Biochemist: The target is a Fis family transcriptional regulator from Caballeronia humi, or possibly one domain of it: MEELTQTAPYARAMTLPVAPAIATELALVYHVILEAMRGGYGNEAHLGSMLQLTIRTLLIGEKGRVRLKQHVFREAQNGIVRCRLAGMRTGSWTPDPATYETLCEVLATFDRQLAVTPFYEFMLVNEEVNASIARRKAKAAKKDAKSG

The starting design is a 76-residue minibinder: MTKEEAKELEDEILEALDSGEDPEELKEFVREVAKKMAGKNGNQYFNLLLVIQVIAYFPPEDAKEIIKFIFRIIKS

A model of the two together, with the target as the first chain:
């Protein structure tokens, strides 16, 4: 059964690629963030951007051909948790070497996704990234209320 | 950025599209805002770059519809 789009802009967005210049900017910003974190210039917001990237890369992979391997996602998530705990304790947001290597793989996967994923799918996934983060916050708040 | 700041930015972009403002000037304005988000909120940065592509690739009436959708995400 063919899905019917109701307006021309959404139909075009479903086939429009991410423009090469935009894809380059996106890839570059995440590479710069990761290298800043490696170099000791990271902060909590940089780590948050890596979490968003990791979730986005997983979700895009579920819709397309450039999949993020489940063990890579789990390792990235666990490494981000370790990095957050260390950052909160010490003020240093530098990922450990294993986490850095894993995040490099996430970013390489994301770079490939940028080349082949329609613009519209990024629009939808970005909404789901926000929803996933909101669910994590709500779950954490529920745990705090239960334990308090 | 806050939900209120995002609403103000959205309104400014939509008004610029209605008034026929030069797309290159509008894209540059959005890019300056996006630069501020790069180190603060990566998902908002991403979505603002998508707004820039919409301004570049769609006529104003189509761009407005897609930009409203993207700003719903930014404001969420």
């Amino acid at each position: 059964m063919e899905e019917l789009t109701q307006t021309a802009p959404y139909a075009r967005a479903m086939t429009l690629p991410v423009a090469p210049a935009i894809a380059t900017e996106l890839a570059l910003v995440y590479h710069v963030i990761l290298e800043a974190m490696r170099g000791g210039y990271g902060n909590e917001a940089h780590l948050g951007s890596m979490l968003q990237l990791t979730i986005r890369t997983l979700l895009i992979g579920e819709k397309g051909r450039v999949r993020l391997k489940q063990h890579v996602f789990r390792e990235a998530q666990n490494g981000i948790v370790r990095c957050r705990l260390a950052g909160m304790r010490t003020g240093s947001w530098t990922p450990d070497p294993a986490t850095y290597e894993t995040l490099c793989e996430v970013l390489a996967t994301f770079d490939r996704q940028l080349a082949v994923t329609p613009f519209y799918e990024f629009m939808l996934v970005n909404e789901e990234v926000n929803a996933s983060i909101a669910r994590r916050k709500a779950k954490a708040a529920k745990k705090d209320a239960k334990s308090g | 950025m806050t939900k209120e700041e995002a609403k103000e930015l959205e309104d400014e972009i939509l008004e610029a599209l209605d008034s026929g403002e030069d797309p290159e000037e509008l894209k540059e304005f959005v890019r300056e805002v996006a630069k501020k988000m790069a180190g603060k909120n990566g998902n908002q940065y991403f979505n603002l770059l998508l707004v820039i592509q919409v301004i570049a690739y769609f006529p104003p009436e189509d761009a407005k519809e897609i930009i409203k959708f993207i700003f719903r995400i930014i404001k969420s």

Where does it sit?

Structural biologist: On a mostly helical surface, where the target's hydrophobic Leu26, Phe119 and Met123 lie alongside its polar Glu25, Asn126 and Asn130. The binder approaches mainly through helices 3 and 4. All structures and binding effects here are computed, not measured.

Biochemist: Do Asn47Gln, Leu49Phe and Ile73Leu together reduce the binder's affinity?

Structural biologist: Yes, predicted affinity drops sharply, so the starting design remains the parent, our best so far. In helix 3, the longer Gln47 loses the hydrogen bond to target Asn126, while Phe49 adds contact with target Glu25. In helix 4, Leu73 loses a backbone hydrogen bond to target Asn130. The polar losses may matter, but no substitution is isolated.

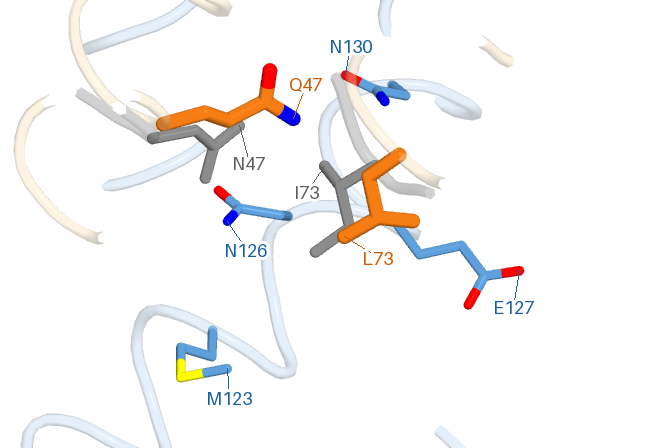
Ile73Leu and Asn47Gln, with old side chains gray, new ones orange, and target residues including Asn126 and Asn130 blue. Only one of the repeated predictions is pictured each time, with dashes for its possible hydrogen bonds; the text counts only contacts that most of the models share.

Biochemist: Does combining Asn43Met, Phe58Glu and Asp62Trp improve binding?

Structural biologist: No, predicted binding is worse. Met43 in helix 3 gives up asparagine's hydrogen bonds to target Gln52, Arg56, Asn126 and Asn130. In the loop, Glu58 trades aromatic packing for bonds to the target backbone, while Trp62 in helix 4 spreads along target residues 7 to 11, apparently without compensating.

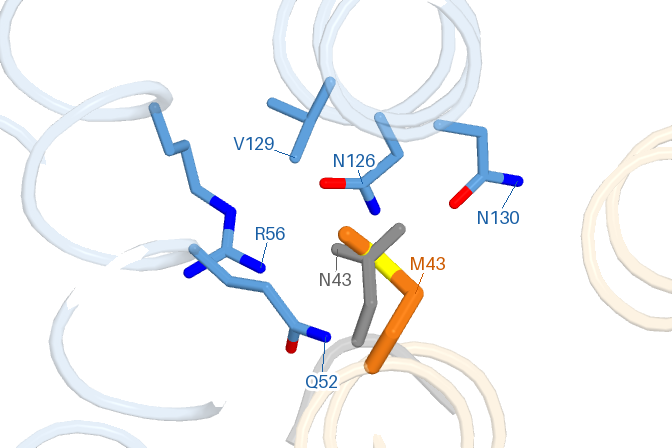
Asn43Met beside target Gln52, Arg56, Asn126 and Asn130.

Biochemist: Will Ile73Leu alone let the binder engage more strongly?

Structural biologist: No, less strongly in the prediction. Like isoleucine, leucine rests against target Glu127 and bonds through its backbone to target Asn130, so the contacts don't explain the decline.

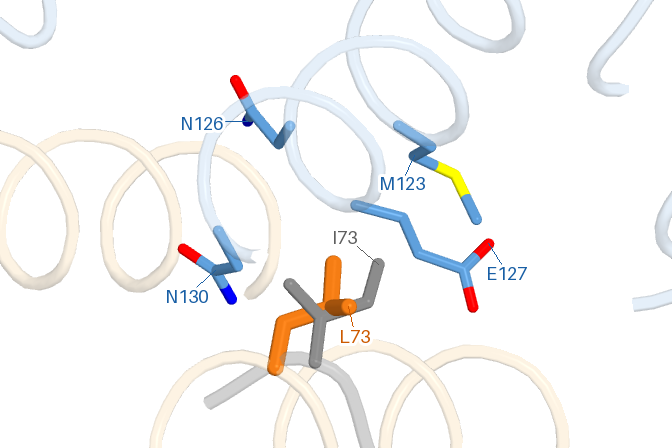
Ile73Leu near target Glu127 and Asn130.

Biochemist: Do Asn47Val, Tyr57Gln and Phe58Met weaken or strengthen binding?

Structural biologist: They weaken predicted binding greatly. Valine's side chain cannot hydrogen-bond to target Asn126. Gln57 only grazes target Leu16 and Ala19, which tyrosine covers, and Met58 loses target Ala13 and Leu16. Losing both the bond and aromatic packing probably hurts.

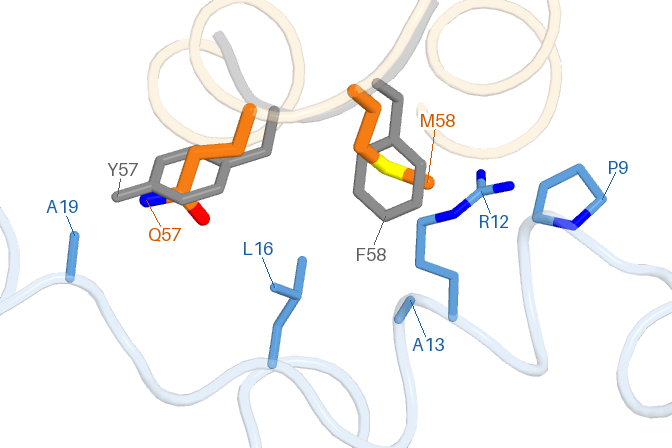
Phe58Met and Tyr57Gln with target Pro9, Arg12, Ala13, Leu16 and Ala19.

Biochemist: Is binding better after Gly42Lys, Asn43Tyr and Asp62Gln, or not?

Structural biologist: It's predicted to be far worse, and the variant cannot be placed reliably. In the parent, Gly42's backbone bonds to target Ser49 and Gln52, beside Asn43's network, and Asp62 touches target Pro9. Bulky residues may not fit that end of helix 3.

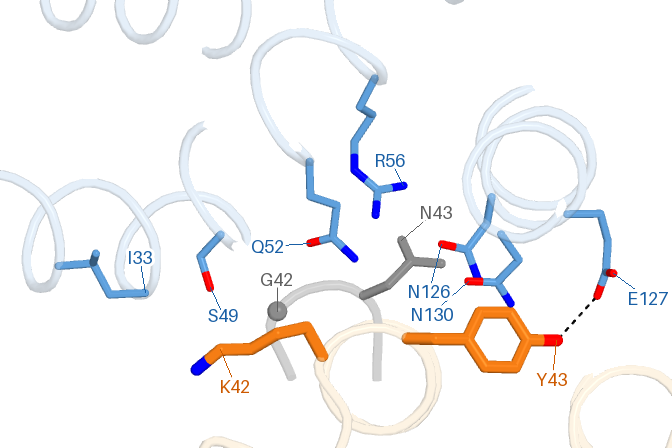
Asn43Tyr and Gly42Lys with target Ser49, Gln52, Arg56 and Asn130.

Biochemist: Does Asn47Arg reduce affinity?

Structural biologist: Yes, computed affinity falls steeply, leaving the binding arrangement uncertain. A long, charged arginine probably doesn't suit the spot where compact asparagine bonds to target Asn126.

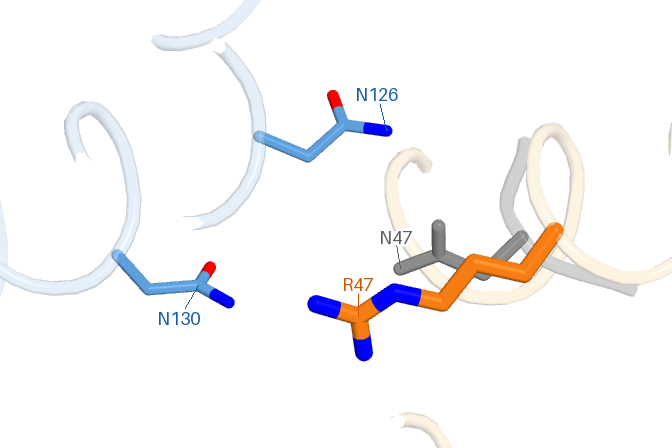
Asn47Arg with target Asn126 and Asn130.

Biochemist: Does Ile70Phe improve binding?

Structural biologist: Yes, predicted binding improves, and this variant becomes the parent. From helix 4, isoleucine touches target Met123, whereas phenylalanine also reaches target Phe119, plausibly filling out the hydrophobic interface. Binder Phe46 and Ile66 also gain contact with target Tyr30 and Tyr10, respectively.

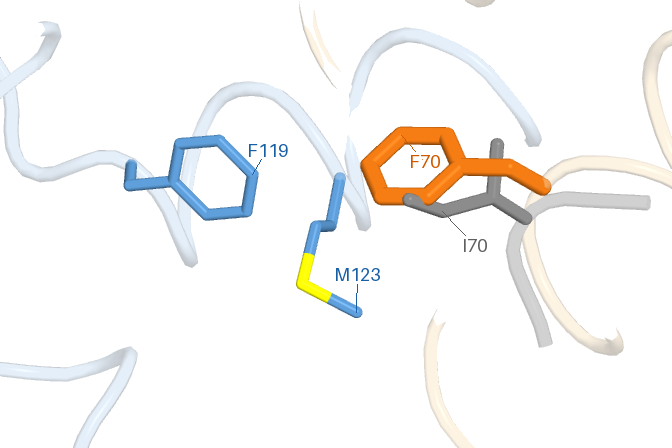
Ile70Phe beside target Phe119 and Met123.

Biochemist: Will Asp62Gln let this parent engage more strongly?

Structural biologist: No, much less strongly, as modelled. Position 62 shifts from target Pro9 to Tyr10, while binder Ile66 and Phe69 lose target Met123. Helix 4 may be seated less well.

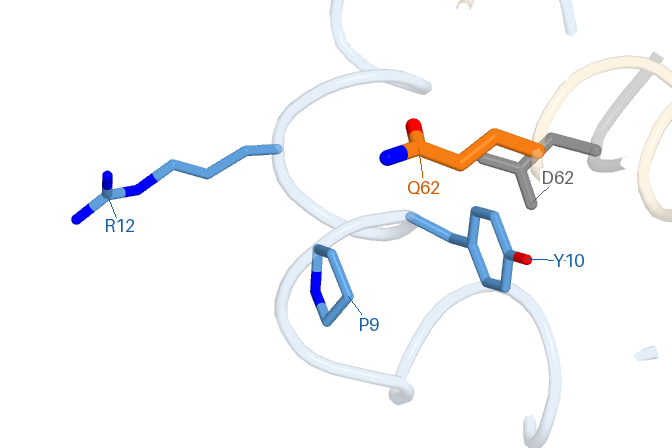
Asp62Gln near target Pro9, Tyr10 and Arg12.

Biochemist: Do Lys35Leu, Leu49Phe and Asp62Gln together weaken or strengthen binding?

Structural biologist: They strengthen predicted binding, and all three join the parent. Leu35 in helix 2 brushes target Glu25 and Val29, where lysine has no lasting contact. Phe49 keeps target Leu26 and adds Glu25, and Gln62 now hydrogen-bonds to the backbone of target Tyr10. None earns sole credit, but since Asp62Gln alone fares badly, context seems important.

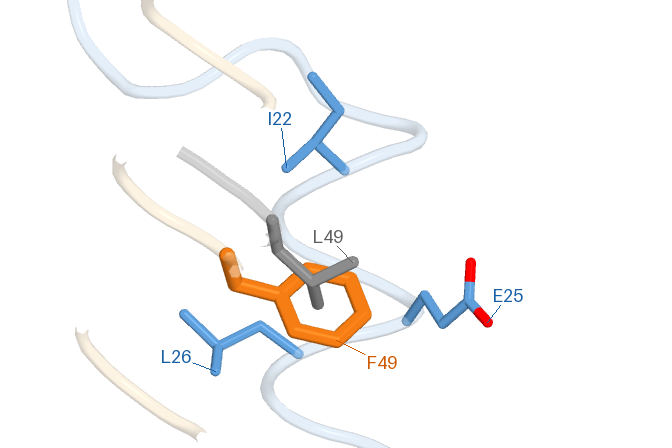
Leu49Phe beside target Ile22, Glu25 and Leu26.

Biochemist: Is binding better after Ala38Asp, Gln53Val and Gln62Ile?

Structural biologist: No, it's predicted to be much worse, with no dependable placement. Valine and isoleucine cannot reproduce the glutamines' hydrogen bonds to the target backbone at Ala19 and Tyr10. Asp38 might also bring charge near the target's hydrophobic Val29 and Ile33.

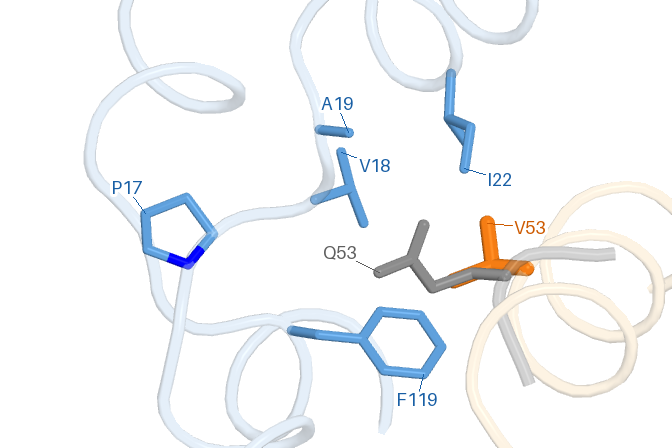
Gln53Val with target Val18, Ala19, Ile22 and Phe119.

Biochemist: Do Arg31Tyr, Phe46Gln and Phe69Ser reduce affinity?

Structural biologist: Yes, expected affinity plunges, and the new contacts are uncertain. The variant removes Arg31's salt bridge to target Glu25, the Phe46 ring nestled among target Leu26, Tyr30, Arg56, Phe110 and Phe122, and the Phe69 ring against target Met123 and Glu127. Any could matter.

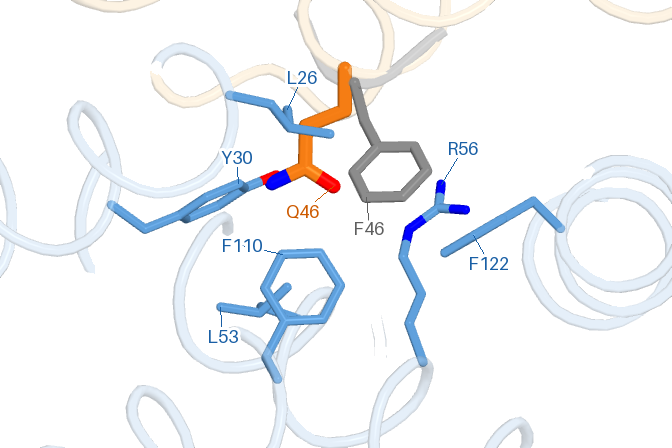
Phe46Gln, overlaid on the parent's pose, with target Leu26, Tyr30, Arg56, Phe110 and Phe122.

Biochemist: Does Ile52Arg improve binding?

Structural biologist: No, it makes modelled binding worse. This helix 3 position keeps target Ile22 and gains a salt bridge to target Glu25. However, binder Arg31 loses its packing against that glutamate, and binder Phe46 and Phe58 lose target Phe122 and Phe119, respectively. Those losses may outweigh the bridge.

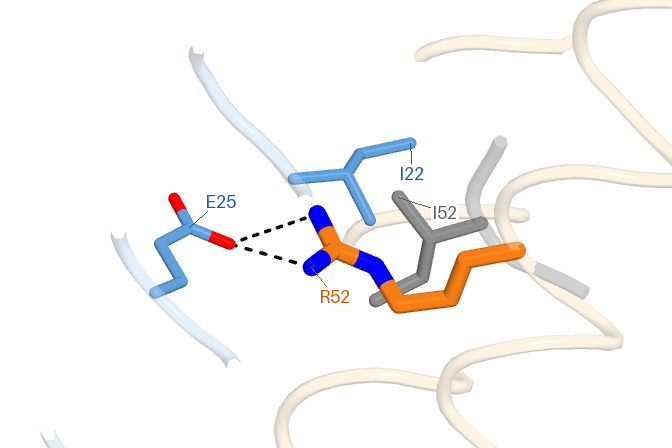
Ile52Arg beside target Ile22 and Glu25.

Biochemist: Will Arg31Lys, Gly39Trp and Ile52Phe let the binder engage more strongly?

Structural biologist: No, far less strongly by prediction, and no trustworthy arrangement emerges. The loop's Gly39 skims target Ala45 and His46, so tryptophan may crowd them. The other substitutions could disturb the contacts with target Glu25 and Ile22.

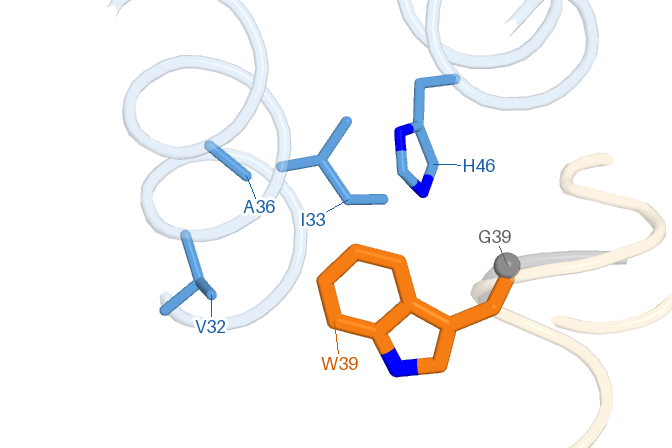
Gly39Trp with target Val32, Ile33, Ala36 and His46.

Biochemist: Does Ala56Val weaken or strengthen binding?

Structural biologist: Neither; predicted binding is about steady, and the parent stays. Alanine in helix 3 only grazes target Ile22, and valine makes no consistent contact, suggesting a peripheral position.

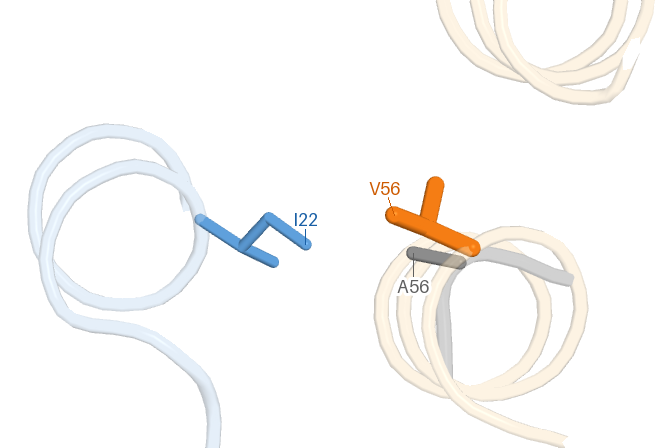
Ala56Val with target Ile22.

Biochemist: Is binding better after Leu35Lys, Leu50Ile and Tyr57Trp, or not?

Structural biologist: It's computed to be far worse. Lys35 scarcely meets the target, Ile50 adds target Phe122, and Trp57 exchanges target Ala19 for Arg12, Ala13, Leu16 and Phe119. Meanwhile, binder Phe58 loses target Ala13 and Met14. Tryptophan may displace its neighbour, though the cause isn't isolated.

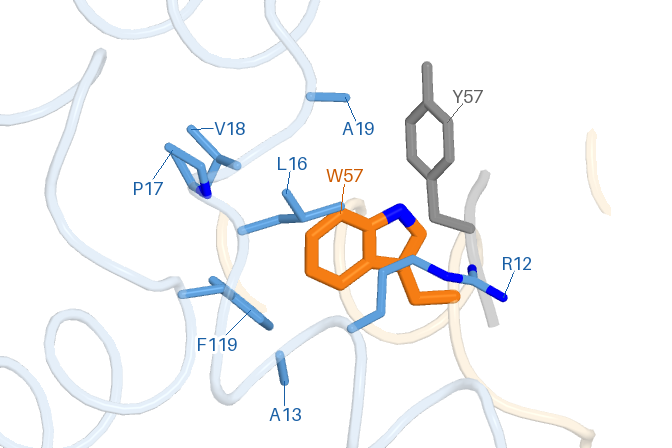
Tyr57Trp among target Arg12, Ala13, Leu16, Ala19 and Phe119.

Biochemist: Do Ile13Val, Gln62Glu and Ile73Leu reduce affinity?

Structural biologist: No, predicted affinity seems steady, and the parent is kept. Position 13 in helix 1 stays off the interface. Glu62 swaps the bond to target Tyr10 for a salt bridge with target Arg12, and Leu73 extends from target Asn130 to Asn126 and Glu127. Gains and losses may cancel.

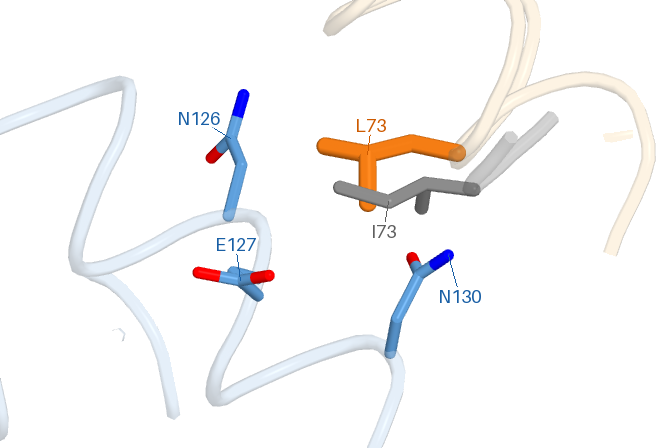
Ile73Leu beside target Asn126, Glu127 and Asn130.

Biochemist: Which design is best overall?

Structural biologist: The one carrying Lys35Leu, Leu49Phe, Asp62Gln and Ile70Phe, whose modelled interface is confident and whose predicted binding is far better than at the start: MTKEEAKELEDEILEALDSGEDPEELKEFVREVALKMAGKNGNQYFNLFLVIQVIAYFPPEQAKEIIKFFFRIIKS

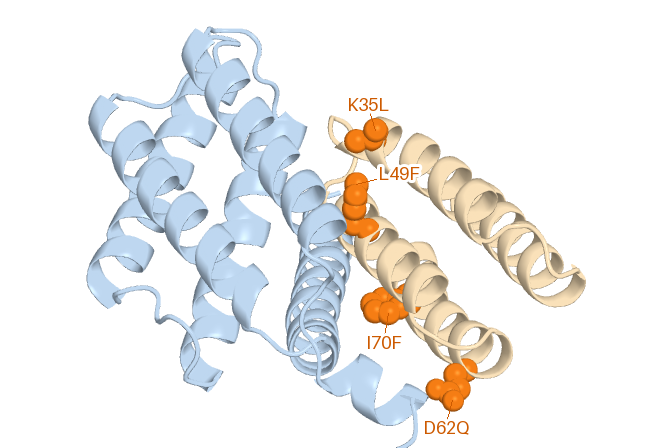
The final complex, with the target pale blue, the binder pale orange and side chains that differ from the start as orange spheres.

Biochemist: So what does this target want from a binder?

Structural biologist: The predictions favor a hydrophobic, largely aromatic face: binder Tyr45, Phe46 and Phe49 around target Leu26, and binder Leu50, Phe58, Phe69 and Phe70 across target Phe119 and Met123. Phe70 has the clearest individual support.

They also favor well-placed polar groups, with binder Asn47 bonding to target Asn126, binder Asn43 to target Arg56 and Asn130, binder Gln53 and Gln62 to the target backbone, and binder Arg31 pairing with target Glu25. Apart from Asn47, support for these comes from combined substitutions, and position 62 depends on context.

They argue against replacing binder Asn47, putting arginine at position 52 and, more tentatively, adding bulk at Gly39 or Gly42. A new contact seems worth little if it disrupts the packing around it.